User: The target is an archaeal Rieske domain-containing protein.

Target sequence: MAWKKVADKGAVAAGKGKAFKVDGKQIAIFNQDGYHAMDDLCVHQDGSIAPGKLEGDIVECPLHFWHYNIKTGELTDYLKEVKLETYPVEARDDGIYIDI

Starting minibinder: GNLELEFVNEAVRVVHGRPDLSYEDKRAIVVPINEAVFSGDERVARRVGARMSSRHVDALAEIVEELERRLDVGRHARQFRLLRAIIEAARAAQ

Predicted complex (target, then binder):
Amino acid sequence: MAWKKVADKGAVAAGKGKAFKVDGKQIAIFNQDGYHAMDDLCVHQDGSIAPGKLEGDIVECPLHFWHYNIKTGELTDYLKEVKLETYPVEARDDGIYIDI
Amino acid sequence: GNLELEFVNEAVRVVHGRPDLSYEDKRAIVVPINEAVFSGDERVARRVGARMSSRHVDALAEIVEELERRLDVGRHARQFRLLRAIIEAARAAQ
């Protein structure tokens, strides 16, 4: 694991999420009371979670309408043992970094 | 558990393939499918169905017909029975 720059400052608007590719992985970064990073692909890898509607810590997958906690990666409905991987995030002077 | 995920993934593909459905229409159709399929309980299917509008029920019926063309009906018999329970309850509530 190592810190990698994934985006310039301001790339993720407040209250929004955006997807980035980092070492061949698709990663969602959310700007909601700080930055939060998790795997971007829904459980069946059918679509990106990053553009989903975000209320508090909960994002709604726009394809399946499932809900994930952006801080823990946990799926909060239907299946209790589903958790997406999360990554530490740092906002630095020159951009947004994740430890992946 | 894989039968439920397999079925719902295909249902979602069919729903999102409909250009006539808004984001809210898609939610109104997919959420009842999720509730019924992942509960596995026909009573849950009937409760969620009873709250659906006639327009969304009609769309769901068309989606079920398309799913029957895409999936093995015998393999997914339980999931199809749950979706039909949604439709039956919705139409009874009209």

Model: All structures here, and all verdicts on whether binding rises, falls or holds, are computed rather than measured.

User: Binder Y23 touches target K53, P62 and F65 and hydrogen-bonds to E60. Binder R27 salt-bridges to target E60 and lies against F65, near K53. Binder N34 bonds to the target's H64 backbone and touches Y78. Do Y23F, R27Y and N34L strengthen the hold?

Model: No, predicted binding is far weaker, with no reliable pose. Each substitution removes a polar link, though their separate costs are unknown.

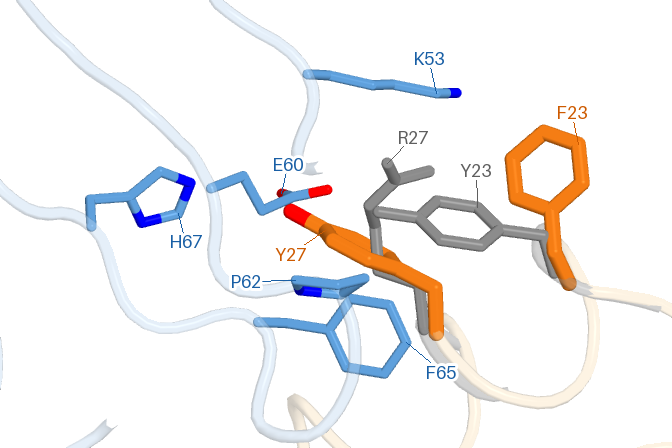
Y23F and R27Y overlaid on the starting pose near target K53, E60 and F65, with old side chains gray, new ones orange and target residues blue. The close-ups each come from a single predicted structure, whose polar contacts are dashed; only those that persist from model to model count as bonds in the text.

User: Binder E24 pairs with target K53, R27 with target E60, and E35 hydrogen-bonds to target Y78. Does the E24L, R27F, E35N variant enhance binding?

Model: No, it sharply reduces predicted binding, and its placement is uncertain. Leucine and phenylalanine cannot form salt bridges, which may explain the loss.

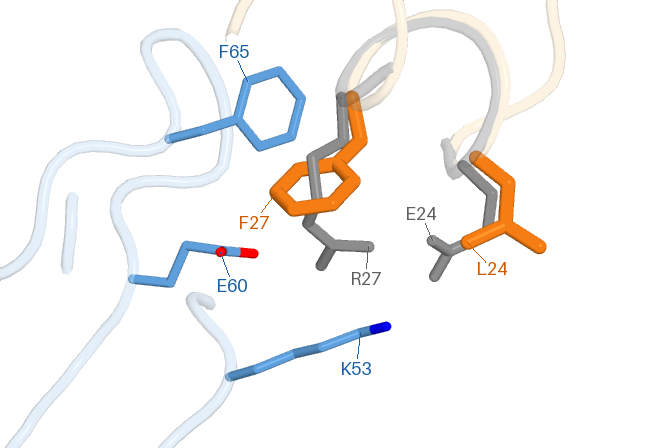
R27F and E24L overlaid on the starting pose near target K53, E60 and F65.

User: Binder N9 hydrogen-bonds to target H44 and H64, V12 rests on target L63 and H64, and F38 on target W66, Y78 and L79. How do N9D, V12E and F38H change affinity?

Model: They probably lower it greatly. D9 keeps target H44 and E12 bonds to H64, but target L63 and L79 lose these partners, and binder N34 switches its bond to target W66. Polar side chains likely suit those leucines poorly.

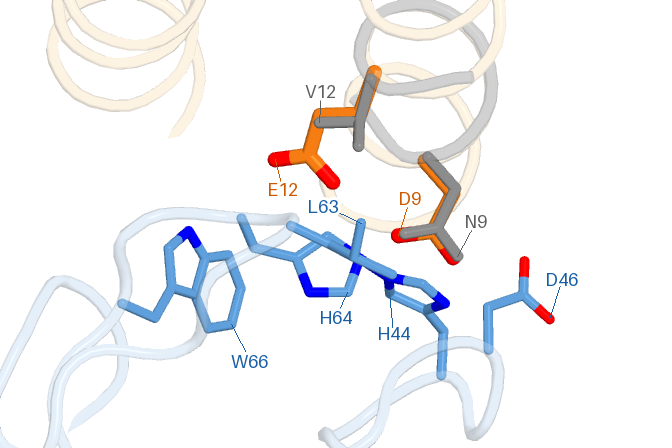
N9D and V12E near target H44, L63 and H64.

User: Binder N9 bonds to those target histidines, Y23 to target E60, K26 leans on target F65, and V57 has no steady contact. Could N9D, Y23H, K26A and V57A give a tighter hold?

Model: No, the predicted hold stays similar, so the starting design remains the template. D9 bonds to target H64, H23 keeps P62 and F65, and A26 still meets F65. Binder V31 also reaches target F65, and N34 bonds to W66. The tyrosine's bond appears dispensable, and N9D alone seems unlikely to explain the previous drop.

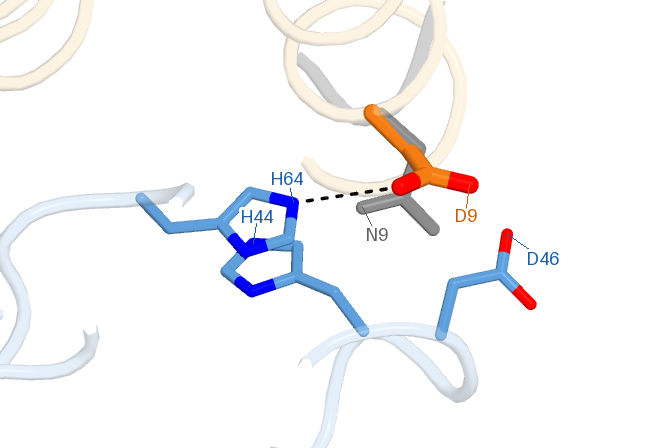
N9D near target H44, D46 and H64.

User: Binder L5 touches target H44, W66 and L79, N34 bonds to the target's H64 backbone, and E35 to target Y78. Do L5I, N34D and E35Q strengthen binding?

Model: No, modelled binding gets weaker. I5 keeps only target H44, D34 turns to H44 and W66, and Q35 disengages. Binder F38 also loses target L79. Thinner hydrophobic packing and the lost backbone bond may both contribute.

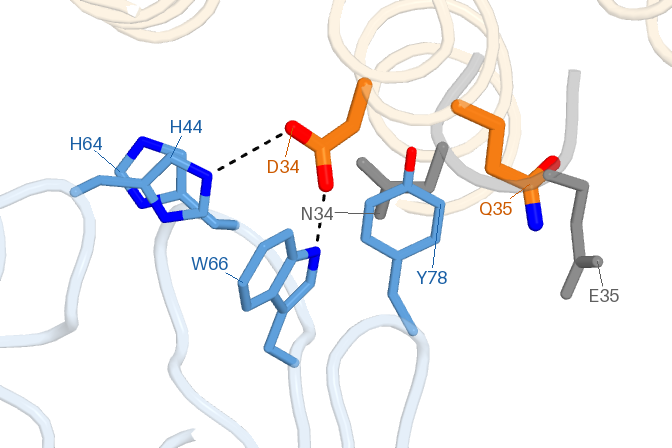
N34D and E35Q near target H44, H64, W66 and Y78.

User: Binder L5 sits against target H44, W66 and L79, while R13 and E24 salt-bridge to target D46 and K53. Does the L5H, R13D, E24V variant enhance binding?

Model: No, predicted binding falls steeply. H5 retains only target H44, both bridges vanish, and binder F38 leaves target Y78. Putting aspartate near target D46 plausibly replaces attraction with repulsion.

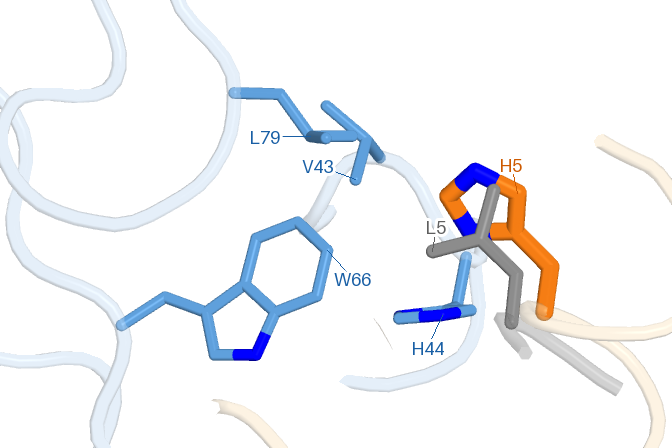
L5H near target H44, W66 and L79.

User: Binder L5 and N9 both touch target H44, R27 pairs with target E60, and E35 bonds to target Y78. How do L5E, N9H, R27Q and E35P change affinity?

Model: They probably lower it drastically, and no dependable pose emerges. Glutamine lacks the charge to pair with target E60, and proline may disrupt the binder's second helix.

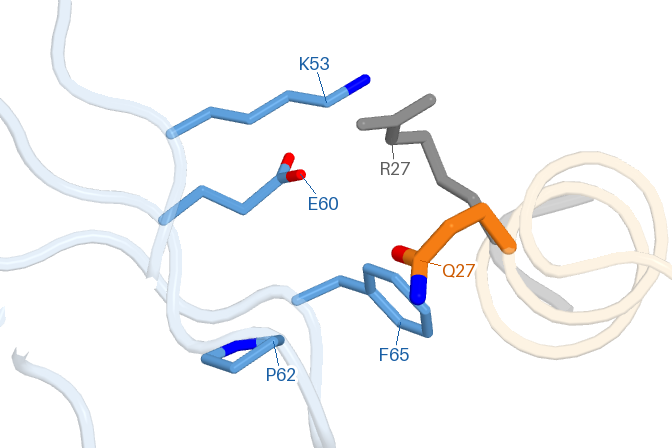
R27Q overlaid on the starting pose near target K53, E60 and F65.

User: Binder N9 bonds to target H44 and H64, R13 to target D46, and H16 to the target's L63 backbone. Binder V30 sits on target H64 and F65. Could N9S, R13K, H16F and V30Y tighten the hold?

Model: No, the expected hold is much looser, with no settled pose. Phenylalanine cannot make histidine's hydrogen bond, and tyrosine may be too bulky for valine's place.

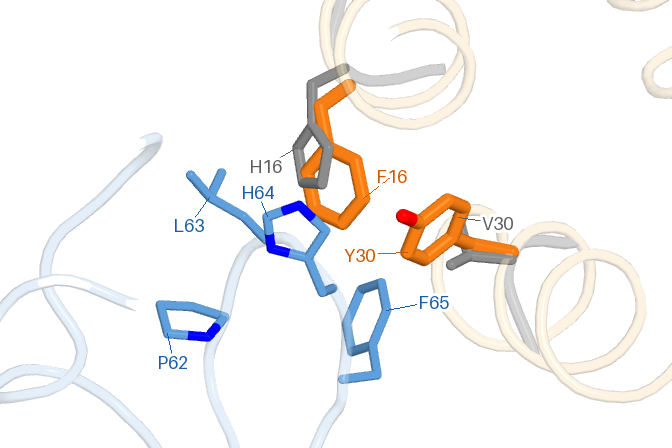
H16F and V30Y overlaid on the starting pose near target L63, H64 and F65.

User: Binder R27 pairs with target E60, V30 lies against target H64 and F65, and E35 bonds to target Y78. Do R27K, V30K and E35F strengthen binding?

Model: No, computed binding is far weaker and the pose unreliable. R27K preserves the charge, so suspicion falls more on E35F or on V30K, which puts a charge in a snug spot between target rings.

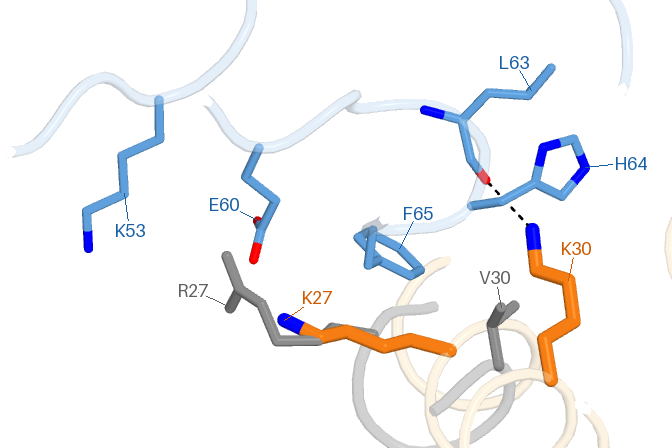
R27K and V30K near target E60, H64 and F65.

User: Binder L5 touches target H44, W66 and L79, Y23 lies on target P62 and F65, and N34 and E35 meet target Y78. Does the L5V, Y23W, N34D, E35S variant enhance binding?

Model: No, it greatly reduces predicted binding, leaving no trustworthy pose. Tryptophan may crowd its site, and aspartate cannot ordinarily donate a hydrogen bond as asparagine does.

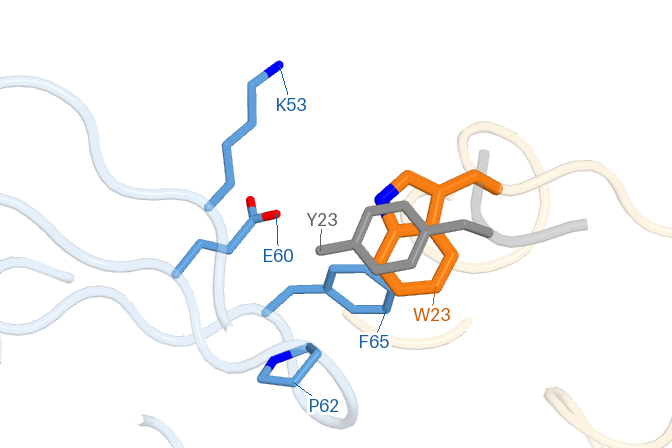
Y23W near target E60, P62 and F65.

User: Binder N9 bonds to target H44 and H64, R27 to target E60, and E35 to target Y78, while V48 has no steady contact. How do N9S, R27K, E35K and V48A change affinity?

Model: They probably raise it, and this becomes the template. K27 keeps the bridge to target E60 and packs against E60 and F65, without arginine's close approach to the positive target K53. That relief may help. S9 and K35 only graze the target, so the old bonds there seem optional. Binder N34 gains a bond to target W66, while L5 loses W66 and L79.

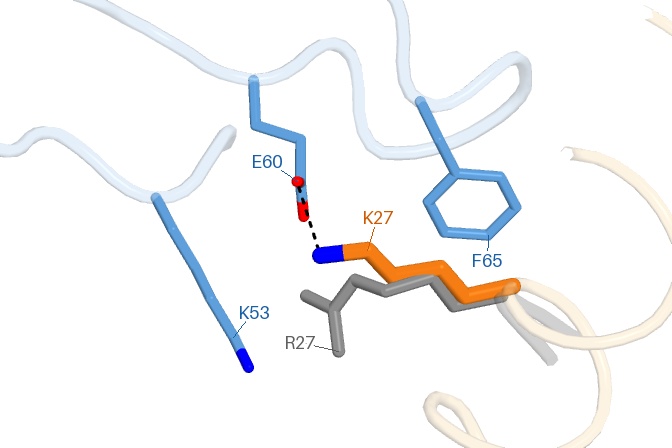
R27K near target K53, E60 and F65.

User: Binder N2 and E4 have no steady contacts, and F38 rests on target W66, Y78 and L79. Could N2P, E4P and F38L give a tighter hold?

Model: Yes, the predicted hold is tighter, and all these substitutions carry forward. L38 keeps target W66 and Y78, and binder L5 regains W66 as N34 loses its bond there. The prolines stay off the target but might shape the start of the first helix. The contacts alone do not explain the gain.

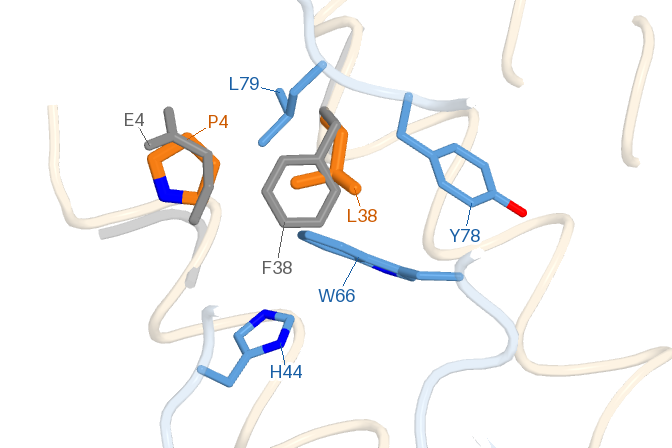
F38L and E4P with target H44, W66, Y78 and L79.

User: Binder L5 now touches target H44 and W66, Y23 touches target K53, E60, P62 and F65, and K26 touches F65. Do L5P, Y23H and K26A strengthen binding?

Model: No, modelled binding is much weaker. P5 loses the target, H23 keeps P62 and F65, A26 just brushes F65, and binder E24 loses its bridge to target K53. Since Y23H and K26A are tolerated in the fourth step, proline is the likelier cause.

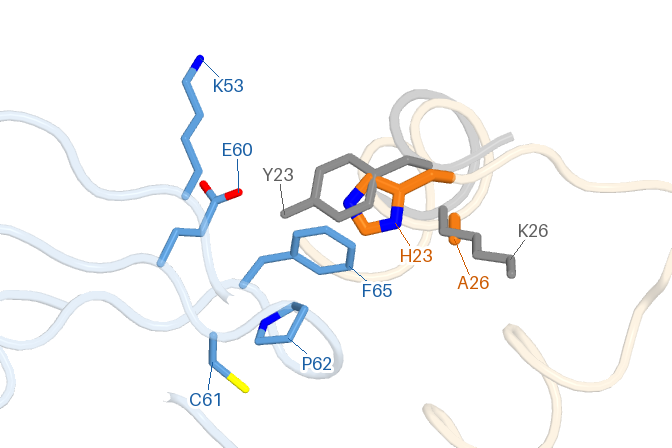
Y23H and K26A near target E60, P62 and F65.

User: Binder Y23 and K26 have those same contacts, and E24 pairs with target K53. Does the Y23H, E24D, K26A variant enhance binding?

Model: Yes, it enhances predicted binding and becomes the template. H23 and A26 sit as in the previous step, and D24 makes no steady contact. Elsewhere, binder E6 gains a backbone hydrogen bond with target H44, and L38 reaches target L79, which may account for the gain. The contrast further implicates L5P, although E24D differs too.

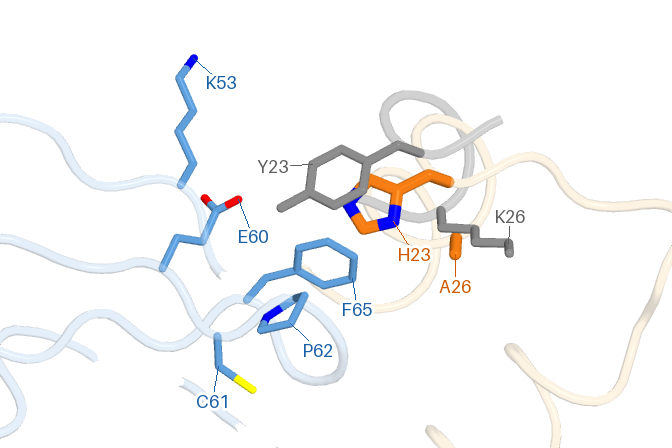
Y23H and K26A near target K53, P62 and F65.

User: Binder A26 skims target F65, K27 pairs with target E60 and lies on F65, and K35 grazes target Y78. How do A26S, K27I and K35L change affinity?

Model: They probably lower it severely, with no convincing pose. Losing the bridge to target E60 is the likeliest reason, as the other positions contribute little contact.

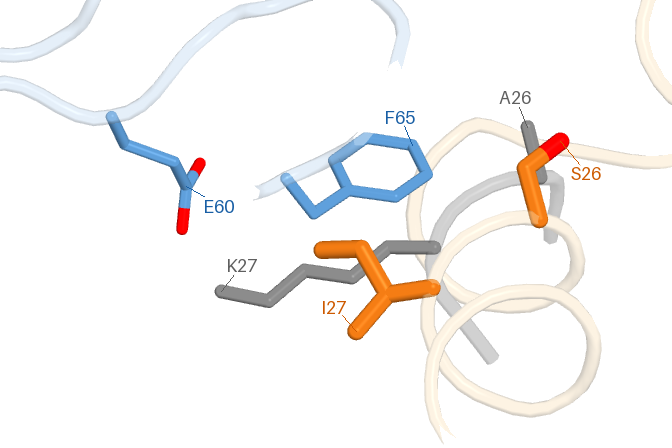
K27I and A26S near target E60 and F65.

User: Binder V12 rests on target L63 and H64, H23 on target P62 and F65, and K27 pairs with target E60. Could V12W, H23V and K27V tighten the hold?

Model: No, the expected hold is far looser and the placement uncertain. The charge at binder position 27 disappears again, and tryptophan may overfill valine's space.

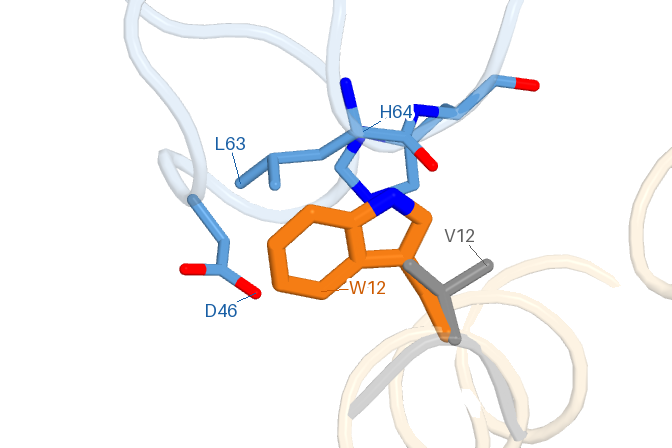
V12W overlaid on the template's pose near target D46, L63 and H64.

User: Binder L5 touches target W66, S9 touches target H44, R13 pairs with target D46, and A26 skims target F65. Do L5F, S9G, R13Q and A26V strengthen binding?

Model: No, predicted binding is far weaker. F5 spreads across target V43, H44 and W66, and V26 settles on F65. But G9 and Q13 hardly reach the target, and binder E6 loses its bond with target H44. The extra packing apparently cannot offset the lost polar links, and glycine may loosen the helix.

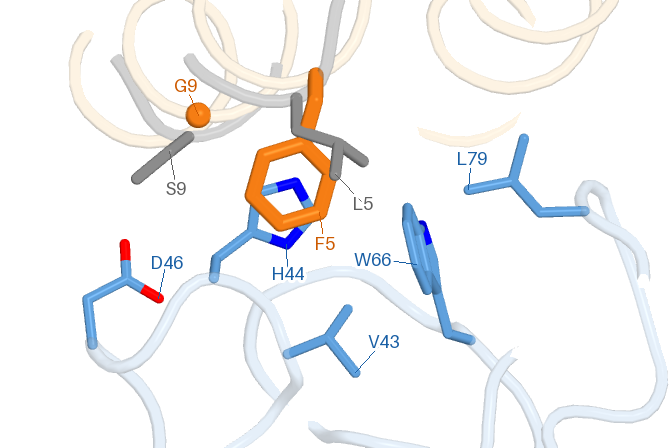
L5F and S9G near target V43, H44, D46 and W66.

User: Which design is best overall, and what does this target want?

Model: The template from the fourteenth step, with a confidently modelled interface and far better predicted binding than the start. It carries N2P, E4P, N9S, Y23H, E24D, K26A, R27K, E35K, F38L and V48A.

Final sequence: GPLPLEFVSEAVRVVHGRPDLSHDDAKAIVVPINKAVLSGDERVARRAGARMSSRHVDALAEIVEELERRLDVGRHARQFRLLRAIIEAARAAQ

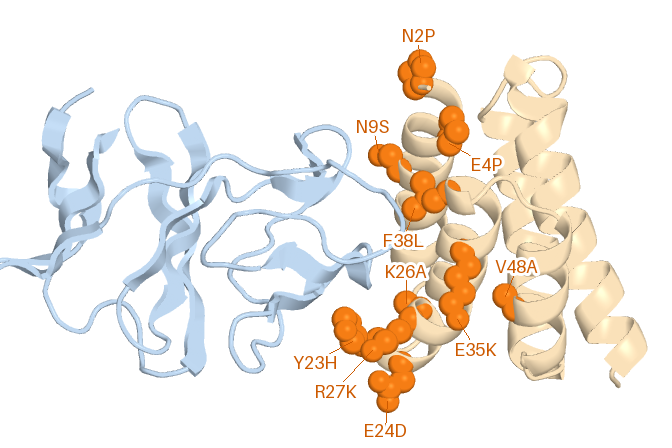
The final complex, with the target pale blue, the binder pale orange and changed side chains as orange spheres.

The predictions favor positive binder residues facing the target's acids: R13 for D46 and K27 for E60. They favor compact hydrophobic binder residues, with V12 and V30 against the target's L63–F65 stretch, L5 on W66, and L38 on W66, Y78 and L79. Binder H16 and N34 hydrogen-bond to the target backbone at L63 and H64, H23 covers target P62 and F65, and E6 and S9 meet target H44. The original polar links at binder positions 9, 23, 24 and 35 appear expendable.

The predictions disfavor losing the positive charge at binder position 13 or 27, placing bulk or charge at 12 or 30, and replacing L5, H16 or N34. Because substitutions always come in groups, these preferences are inferences.